Designing a minibinder for a Bacillaceae nucleoside deaminase

The target was a nucleoside deaminase from Bacillaceae: MAEEHQKWMEICVQMAEDNVKAGQLPFAAIVVKEGEAAAYGVNDGKAVYDPTAHGEIRAIQKAGAKLQTTDLSGCVLYTNCEPCPMCLGAVYWSGIKEVHYGLSIEQQAEFDTYPKEMYEEFQLPPEKRKVHRNDWSGSVNGKVPFQKIKQD

The starting design was a 70-residue minibinder: GFLEEAIELKKKYDKGLFNDKDAAKLIVLVNALTPQQAKRERKGATDLKLSKAIKKAIKDGEKVLEEYFS

Co-folded model of the target and the binder:
Amino acid sequence: MAEEHQKWMEICVQMAEDNVKAGQLPFAAIVVKEGEAAAYGVNDGKAVYDPTAHGEIRAIQKAGAKLQTTDLSGCVLYTNCEPCPMCLGAVYWSGIKEVHYGLSIEQQAEFDTYPKEMYEEFQLPPEKRKVHRNDWSGSVNGKVPFQKIKQD
Amino acid sequence: GFLEEAIELKKKYDKGLFNDKDAAKLIVLVNALTPQQAKRERKGATDLKLSKAIKKAIKDGEKVLEEYFS
Repeated sequence: MAEEHQKWMEICVQMAEDNVKAGQLPFAAIVVKEGEAAAYGVNDGKAVYDPTAHGEIRAIQKAGAKLQTTDLSGCVLYTNCEPCPMCLGAVYWSGIKEVHYGLSIEQQAEFDTYPKEMYEEFQLPPEKRKVHRNDWSGSVNGKVPFQKIKQD
Repeated sequence: GFLEEAIELKKKYDKGLFNDKDAAKLIVLVNALTPQQAKRERKGATDLKLSKAIKKAIKDGEKVLEEYFS
């Protein structure tokens, strides 16, 4: 129901605002399963020295732990800001297919352009990106761990 | 501080006066208290009463949130 989505979105925005009052960045998220909150996350990277501690990442991690599964298909993610590429990748890995957000990447760019810049960067061919890639596949055998799984 | 605010929200919940804004704030407070407790444990906490109070506030807050959103 649109009213239920509105409620979760308002809670996310309030969490993000309160997170700023607690000295952290303005980001929060909630994972909901069948109308009930499975987990909540805020950006707490400053408190734990974790550059990947986005609200979405925290919420997804905690939902998996609470539900004891890596498969969150059937869950819905509510987040105050549209996921950056890292968090969108986490959404894909989790199996979540429905995301609601209260501030788009374009709107967010008024305050912080980095998520928009990162989406633009990932549209470039990999060799043109700022992160240098160094391929060692010719001198190390990266298949060995995968072959170990096939051996049982 | 965060501990006193979390305790006050627990009292508010117990009185039946707890709403969505209170829940949002309690989520943030529990999250803020968790690293503080871990830091005290690493330092070999010298104030055991304060350390226990923080642990209790985190546990109470998590229970309140589980009940409120279920």

All structures and outcomes described here are computed predictions, plausible but unverified by measurement.

The first mutant, carrying F2I and V28K, was predicted to fall far short of the starting design in binding. Binder F2, in helix 1, had rested on target A22, and V28, in helix 2, on target M15, D18 and N19. The mutant had no reliable pose. A long, charged lysine may have fitted poorly against the methionine, though either substitution could have been responsible.

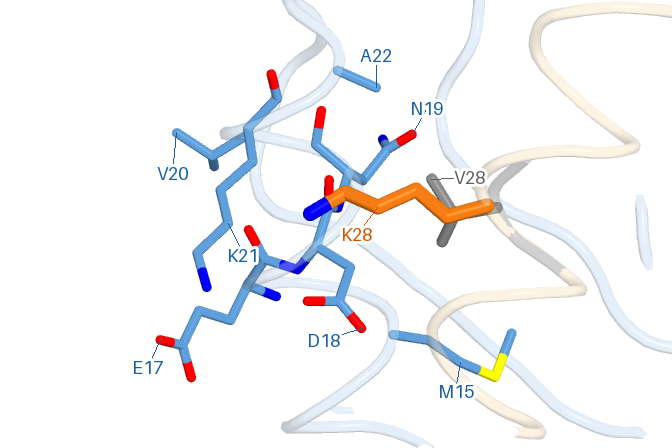
V28K laid onto the earlier pose near target M15, D18 and N19, with the old side chain gray, the new one orange and target residues blue. Here and below, any dashes link polar atoms that lie close in one sampled model; the description keeps to bonds found in a majority of the models.

Under K21L, predicted affinity moved downward. In binder helix 2, K21 had only grazed target Q14 and D18. Leucine settled against Q14, but the pose shifted. Binder D20 traded target I11 for W8 and a backbone hydrogen bond to Y40, and binder A23 also met that tyrosine. Meanwhile, binder A24 lost target Q14, and binder V28 lost target N19. The rearrangement apparently cost more than it gained.

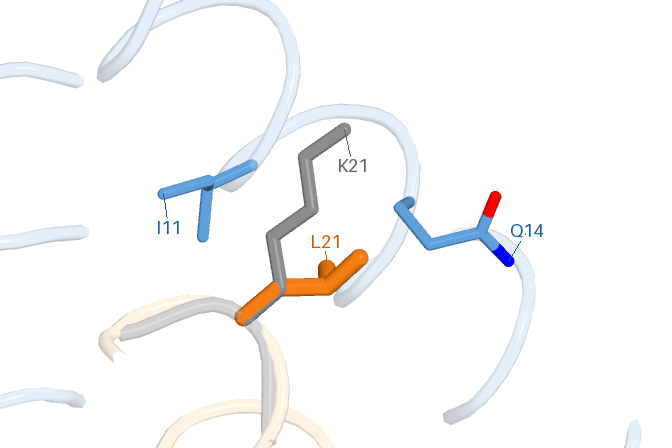
K21L near target I11 and Q14, with the old binder laid onto the new pose.

In the D20L and A24V mutant, modelled recognition of the target was far poorer than in the running best. Both sites lay in binder helix 2, where D20 had touched target I11 and A24 had sat against target Q14 and M15. No convincing complex emerged. Branched valine may have needed more room than the alanine site offered, but its effect was not isolated.

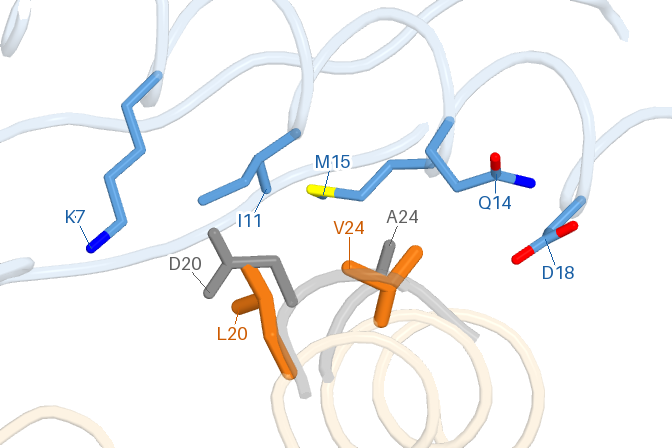
A24V and D20L beside target K7, I11, Q14, M15 and D18.

Given E66I, predicted binding dropped. E66, in binder helix 3, had barely reached target Y40, so its contacts did not explain the decline or why the mutant could not be placed reliably.

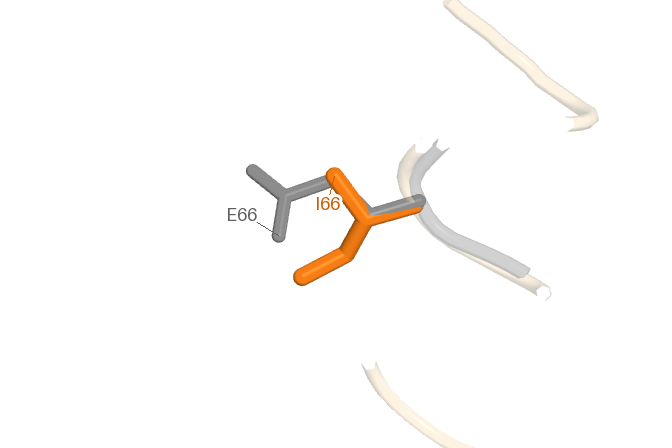
E66I laid onto the earlier pose, with no target residue close enough to draw.

I27V was predicted to make the binder less potent than the running best. From helix 2, binder I27 had spanned M15 on a target helix and Y40 on a target strand. Valine is one carbon smaller and perhaps could not reach both hydrophobic side chains, although its pose was uncertain.

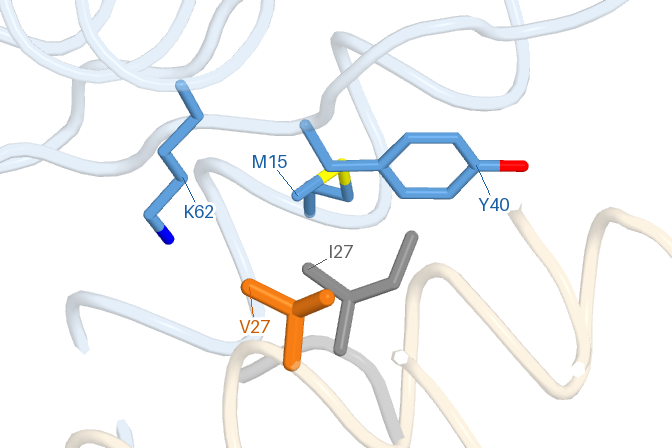
I27V beside target M15, Y40 and K62.

The binder carrying I27Q also underperformed the running best in predicted binding, and had no dependable pose. Glutamine offered length, but its polar amide was probably a poor replacement for isoleucine's hydrocarbon against target M15 and Y40.

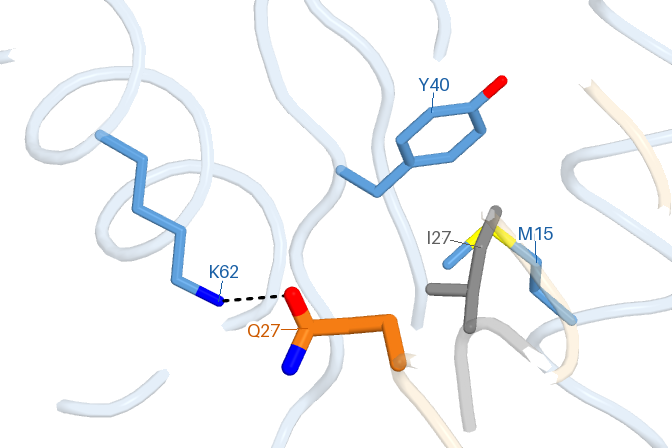
I27Q beside target M15, Y40 and K62.

Under L65Y and F69Y, computed affinity moved sharply downward. In binder helix 3, L65 had leaned on target Y40, while F69 had nestled among target W8, I11, A37 and Y40. The mutant's placement was unresolved. A bulky ring at 65 could have crowded the interface, or a hydroxyl at 69 could have been costly to bury in that largely nonpolar patch.

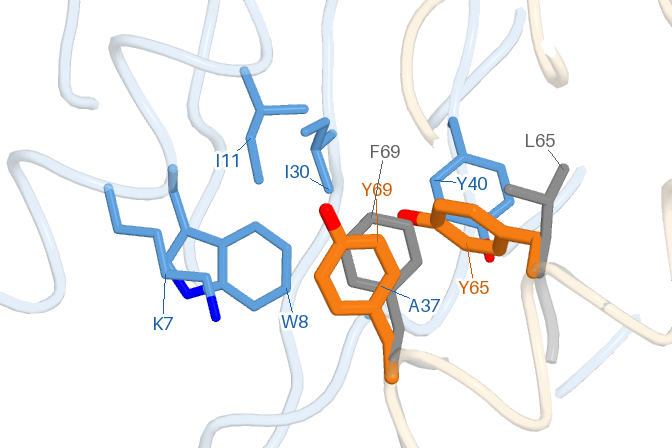
F69Y and L65Y laid onto the earlier pose near target W8, I11, A37 and Y40.

In the D20E and I27L mutant, predicted recognition was poorer than in the running best. These conservative substitutions lengthened the acid beside target I11 and moved the branch point of the side chain against target M15 and Y40. No trustworthy pose resulted. A need for isoleucine's particular shape would fit every substitution tried at binder position 27, though D20E may have contributed here.

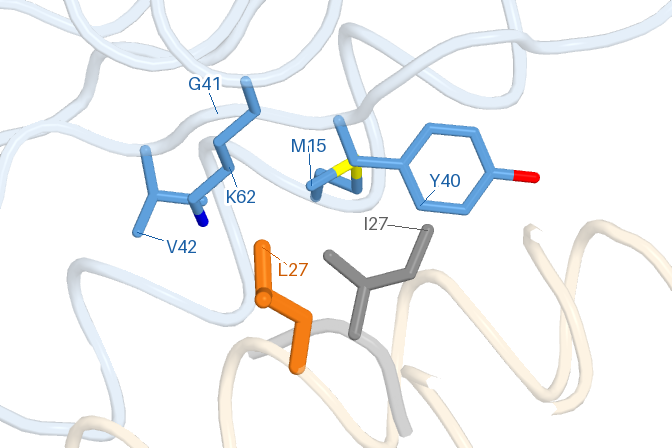
I27L near target M15, Y40, V42 and K62.

With F2V and N31R, modelled binding dropped steeply. Binder F2 had contacted target A22, and N31, in helix 2, had lain against target V42. The mutant lacked a clear binding position. Arginine may have been repelled by the nearby target K62, or the smaller valine may have lost touch with A22.

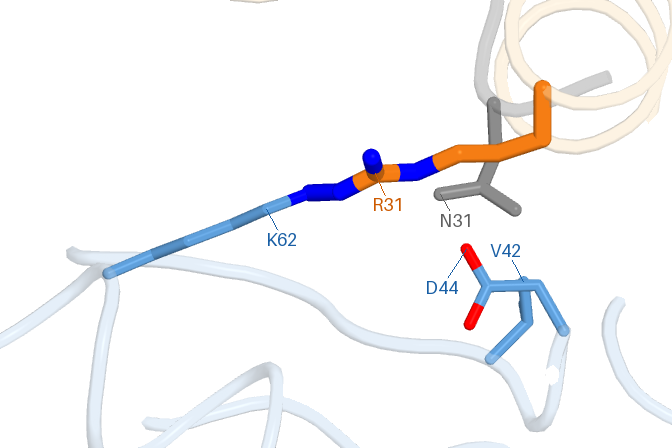
N31R near target V42, D44 and K62.

A24M was expected to render the binder far less potent than the running best. Alanine's lone methyl group had fitted against target Q14 and M15, and with methionine there was no credible pose. This single substitution suggested that the two helices approached too closely for a larger side chain, consistent with the earlier mutant containing A24V.

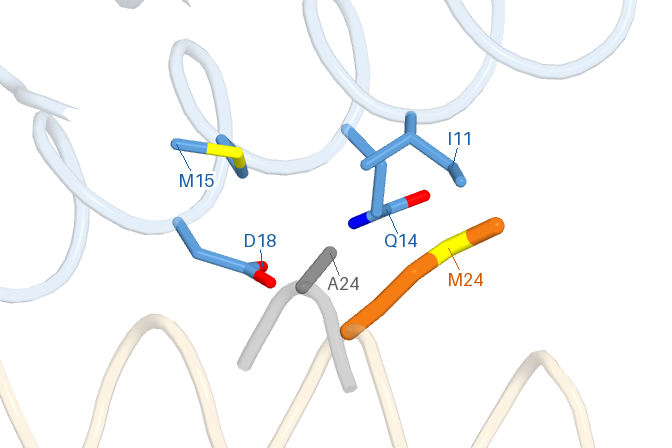
A24M beside target I11, Q14, M15 and D18.

Carrying F2E and F69S, the binder was predicted to underperform the running best. Its two phenylalanines had covered target A22 and the patch around target W8, I11 and Y40, respectively. Replacing them with an acid and a small polar residue probably removed useful hydrophobic contact, but the pose was uncertain and neither substitution was tested alone.

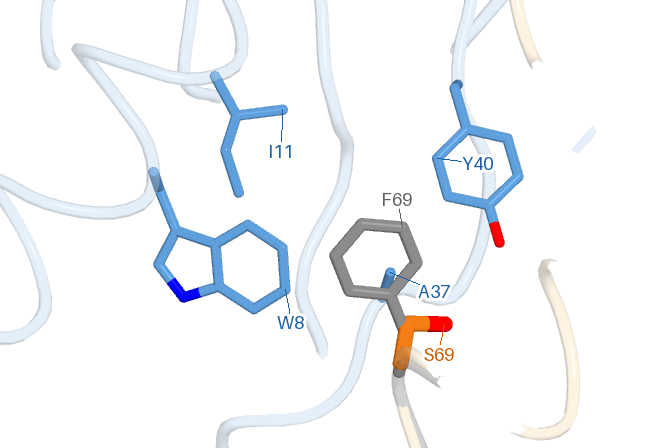
F69S laid onto the earlier pose near target W8, I11, A37 and Y40.

Under A32V and L65I, predicted affinity moved upward, and this mutant replaced the starting design as the running best. In binder helix 2, A32 had made no steady contact, whereas valine brushed target A22 and Q24. Binder I65 kept leucine's contact with target Y40. Elsewhere, binder N31 gained a hydrogen bond to target K62, and binder F69 lost target A37. The pair may have subtly improved how the helices were seated, but neither could be credited alone.

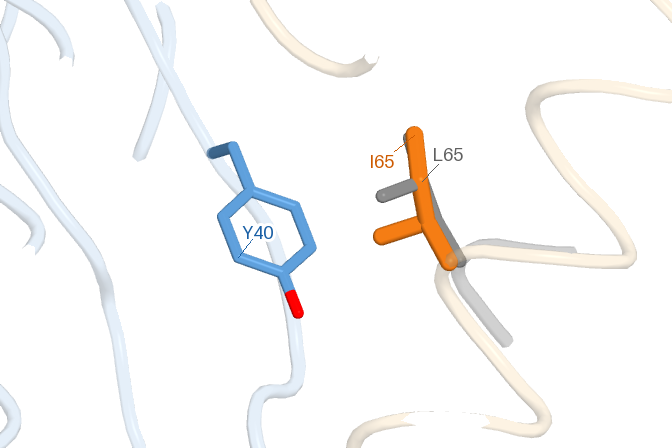
L65I beside target Y40.

In the N31E mutant, computed recognition improved over the running best, and the substitution was carried forward. Glutamate preserved the contact with target V42 and turned the hydrogen bond to target K62 into a salt bridge. Pairing opposite charges likely explained the gain, which also fitted the poor showing of the earlier mutant with a positive arginine here.

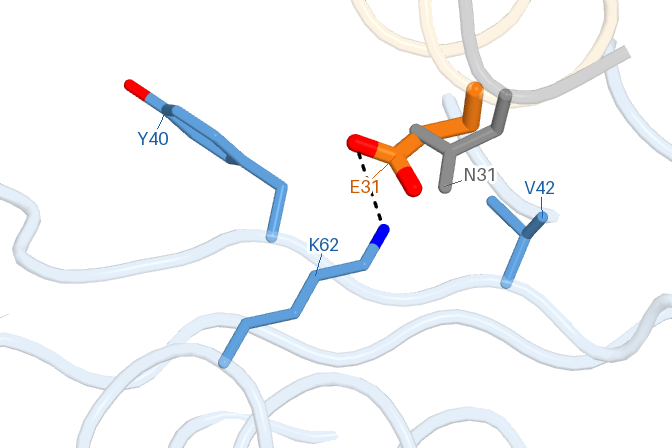
N31E near target Y40, V42 and K62.

Given K12A and P35N, predicted binding rose, and both substitutions joined the running best. Binder position 12, in helix 1, made no lasting target contact before or after. In helix 2, P35 had touched only target V48. Asparagine kept that contact, added target A47 and formed a hydrogen bond to target D44, which proline's side chain cannot do. P35N was therefore the likelier contributor, although it was not isolated.

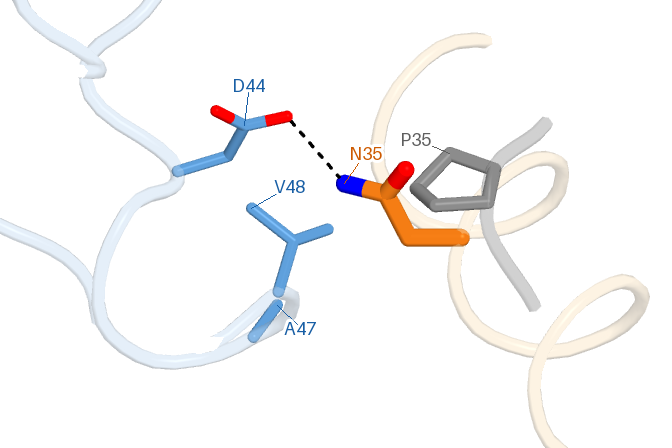
P35N beside target D44, A47 and V48.

V28F and N35G were predicted to leave the binder far less potent than the running best. No reliable pose remained. Phenylalanine may have been too large for valine's place against target M15, D18 and N19, as lysine may have been earlier. Glycine also removed the side chain that had met target D44, A47 and V48, so either substitution could have done the damage.

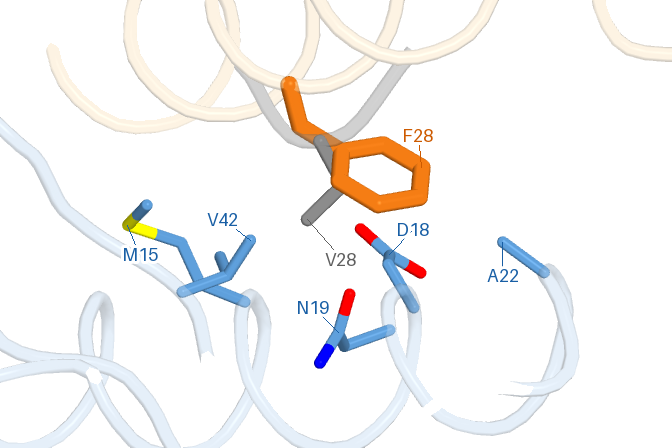
V28F near target M15, D18, N19 and A22.

The binder carrying K21Q and K25A trailed the running best in modelled binding. In that design's helix 2, K21 had rested on target Q14, whereas glutamine only skimmed Q14 and D18. Binder A25 retained a backbone hydrogen bond to target D18 but lost lysine's packing against it. Reduced contact, and perhaps less positive charge near that aspartate, could have explained the decline.

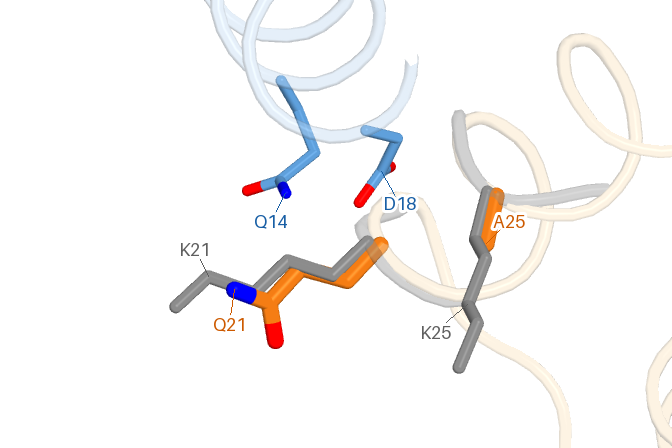
K21Q and K25A beside target Q14 and D18.

The best design overall carried K12A, N31E, A32V, P35N and L65I. It had a confidently modelled interface and was predicted to bind far better than the start.

Its sequence was: GFLEEAIELKKAYDKGLFNDKDAAKLIVLVEVLTNQQAKRERKGATDLKLSKAIKKAIKDGEKVIEEYFS

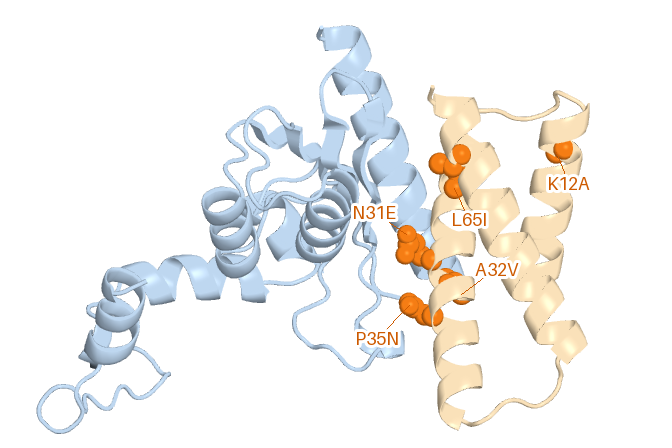
The final complex, with the target pale blue, the binder pale orange and side chains that differ from the start as orange spheres.

For this target, the predictions favored a binder whose helix 2 presented compact nonpolar side chains: alanine at 24 against target Q14 and M15, isoleucine at 27 across target M15 and Y40, and valine at 28 against target M15, D18 and N19. Helix 3 added an aliphatic residue at 65 on target Y40 and phenylalanine at 69 among target W8, I11 and Y40, while binder F2 covered target A22.

Around that core, they favored complementary polar groups: glutamate at 31 for target K62, asparagine at 35 for target D44, and lysines at 21 and 25 by target Q14 and D18. They argued against enlarging binder A24, reshaping I27 or making it polar, and swapping K21 or E66 for a branched hydrophobic residue. With less certainty, since these substitutions came in pairs, they also disfavored bulk at binder positions 28 and 65, positive charge at 31, glycine at 35, and replacing either interface phenylalanine.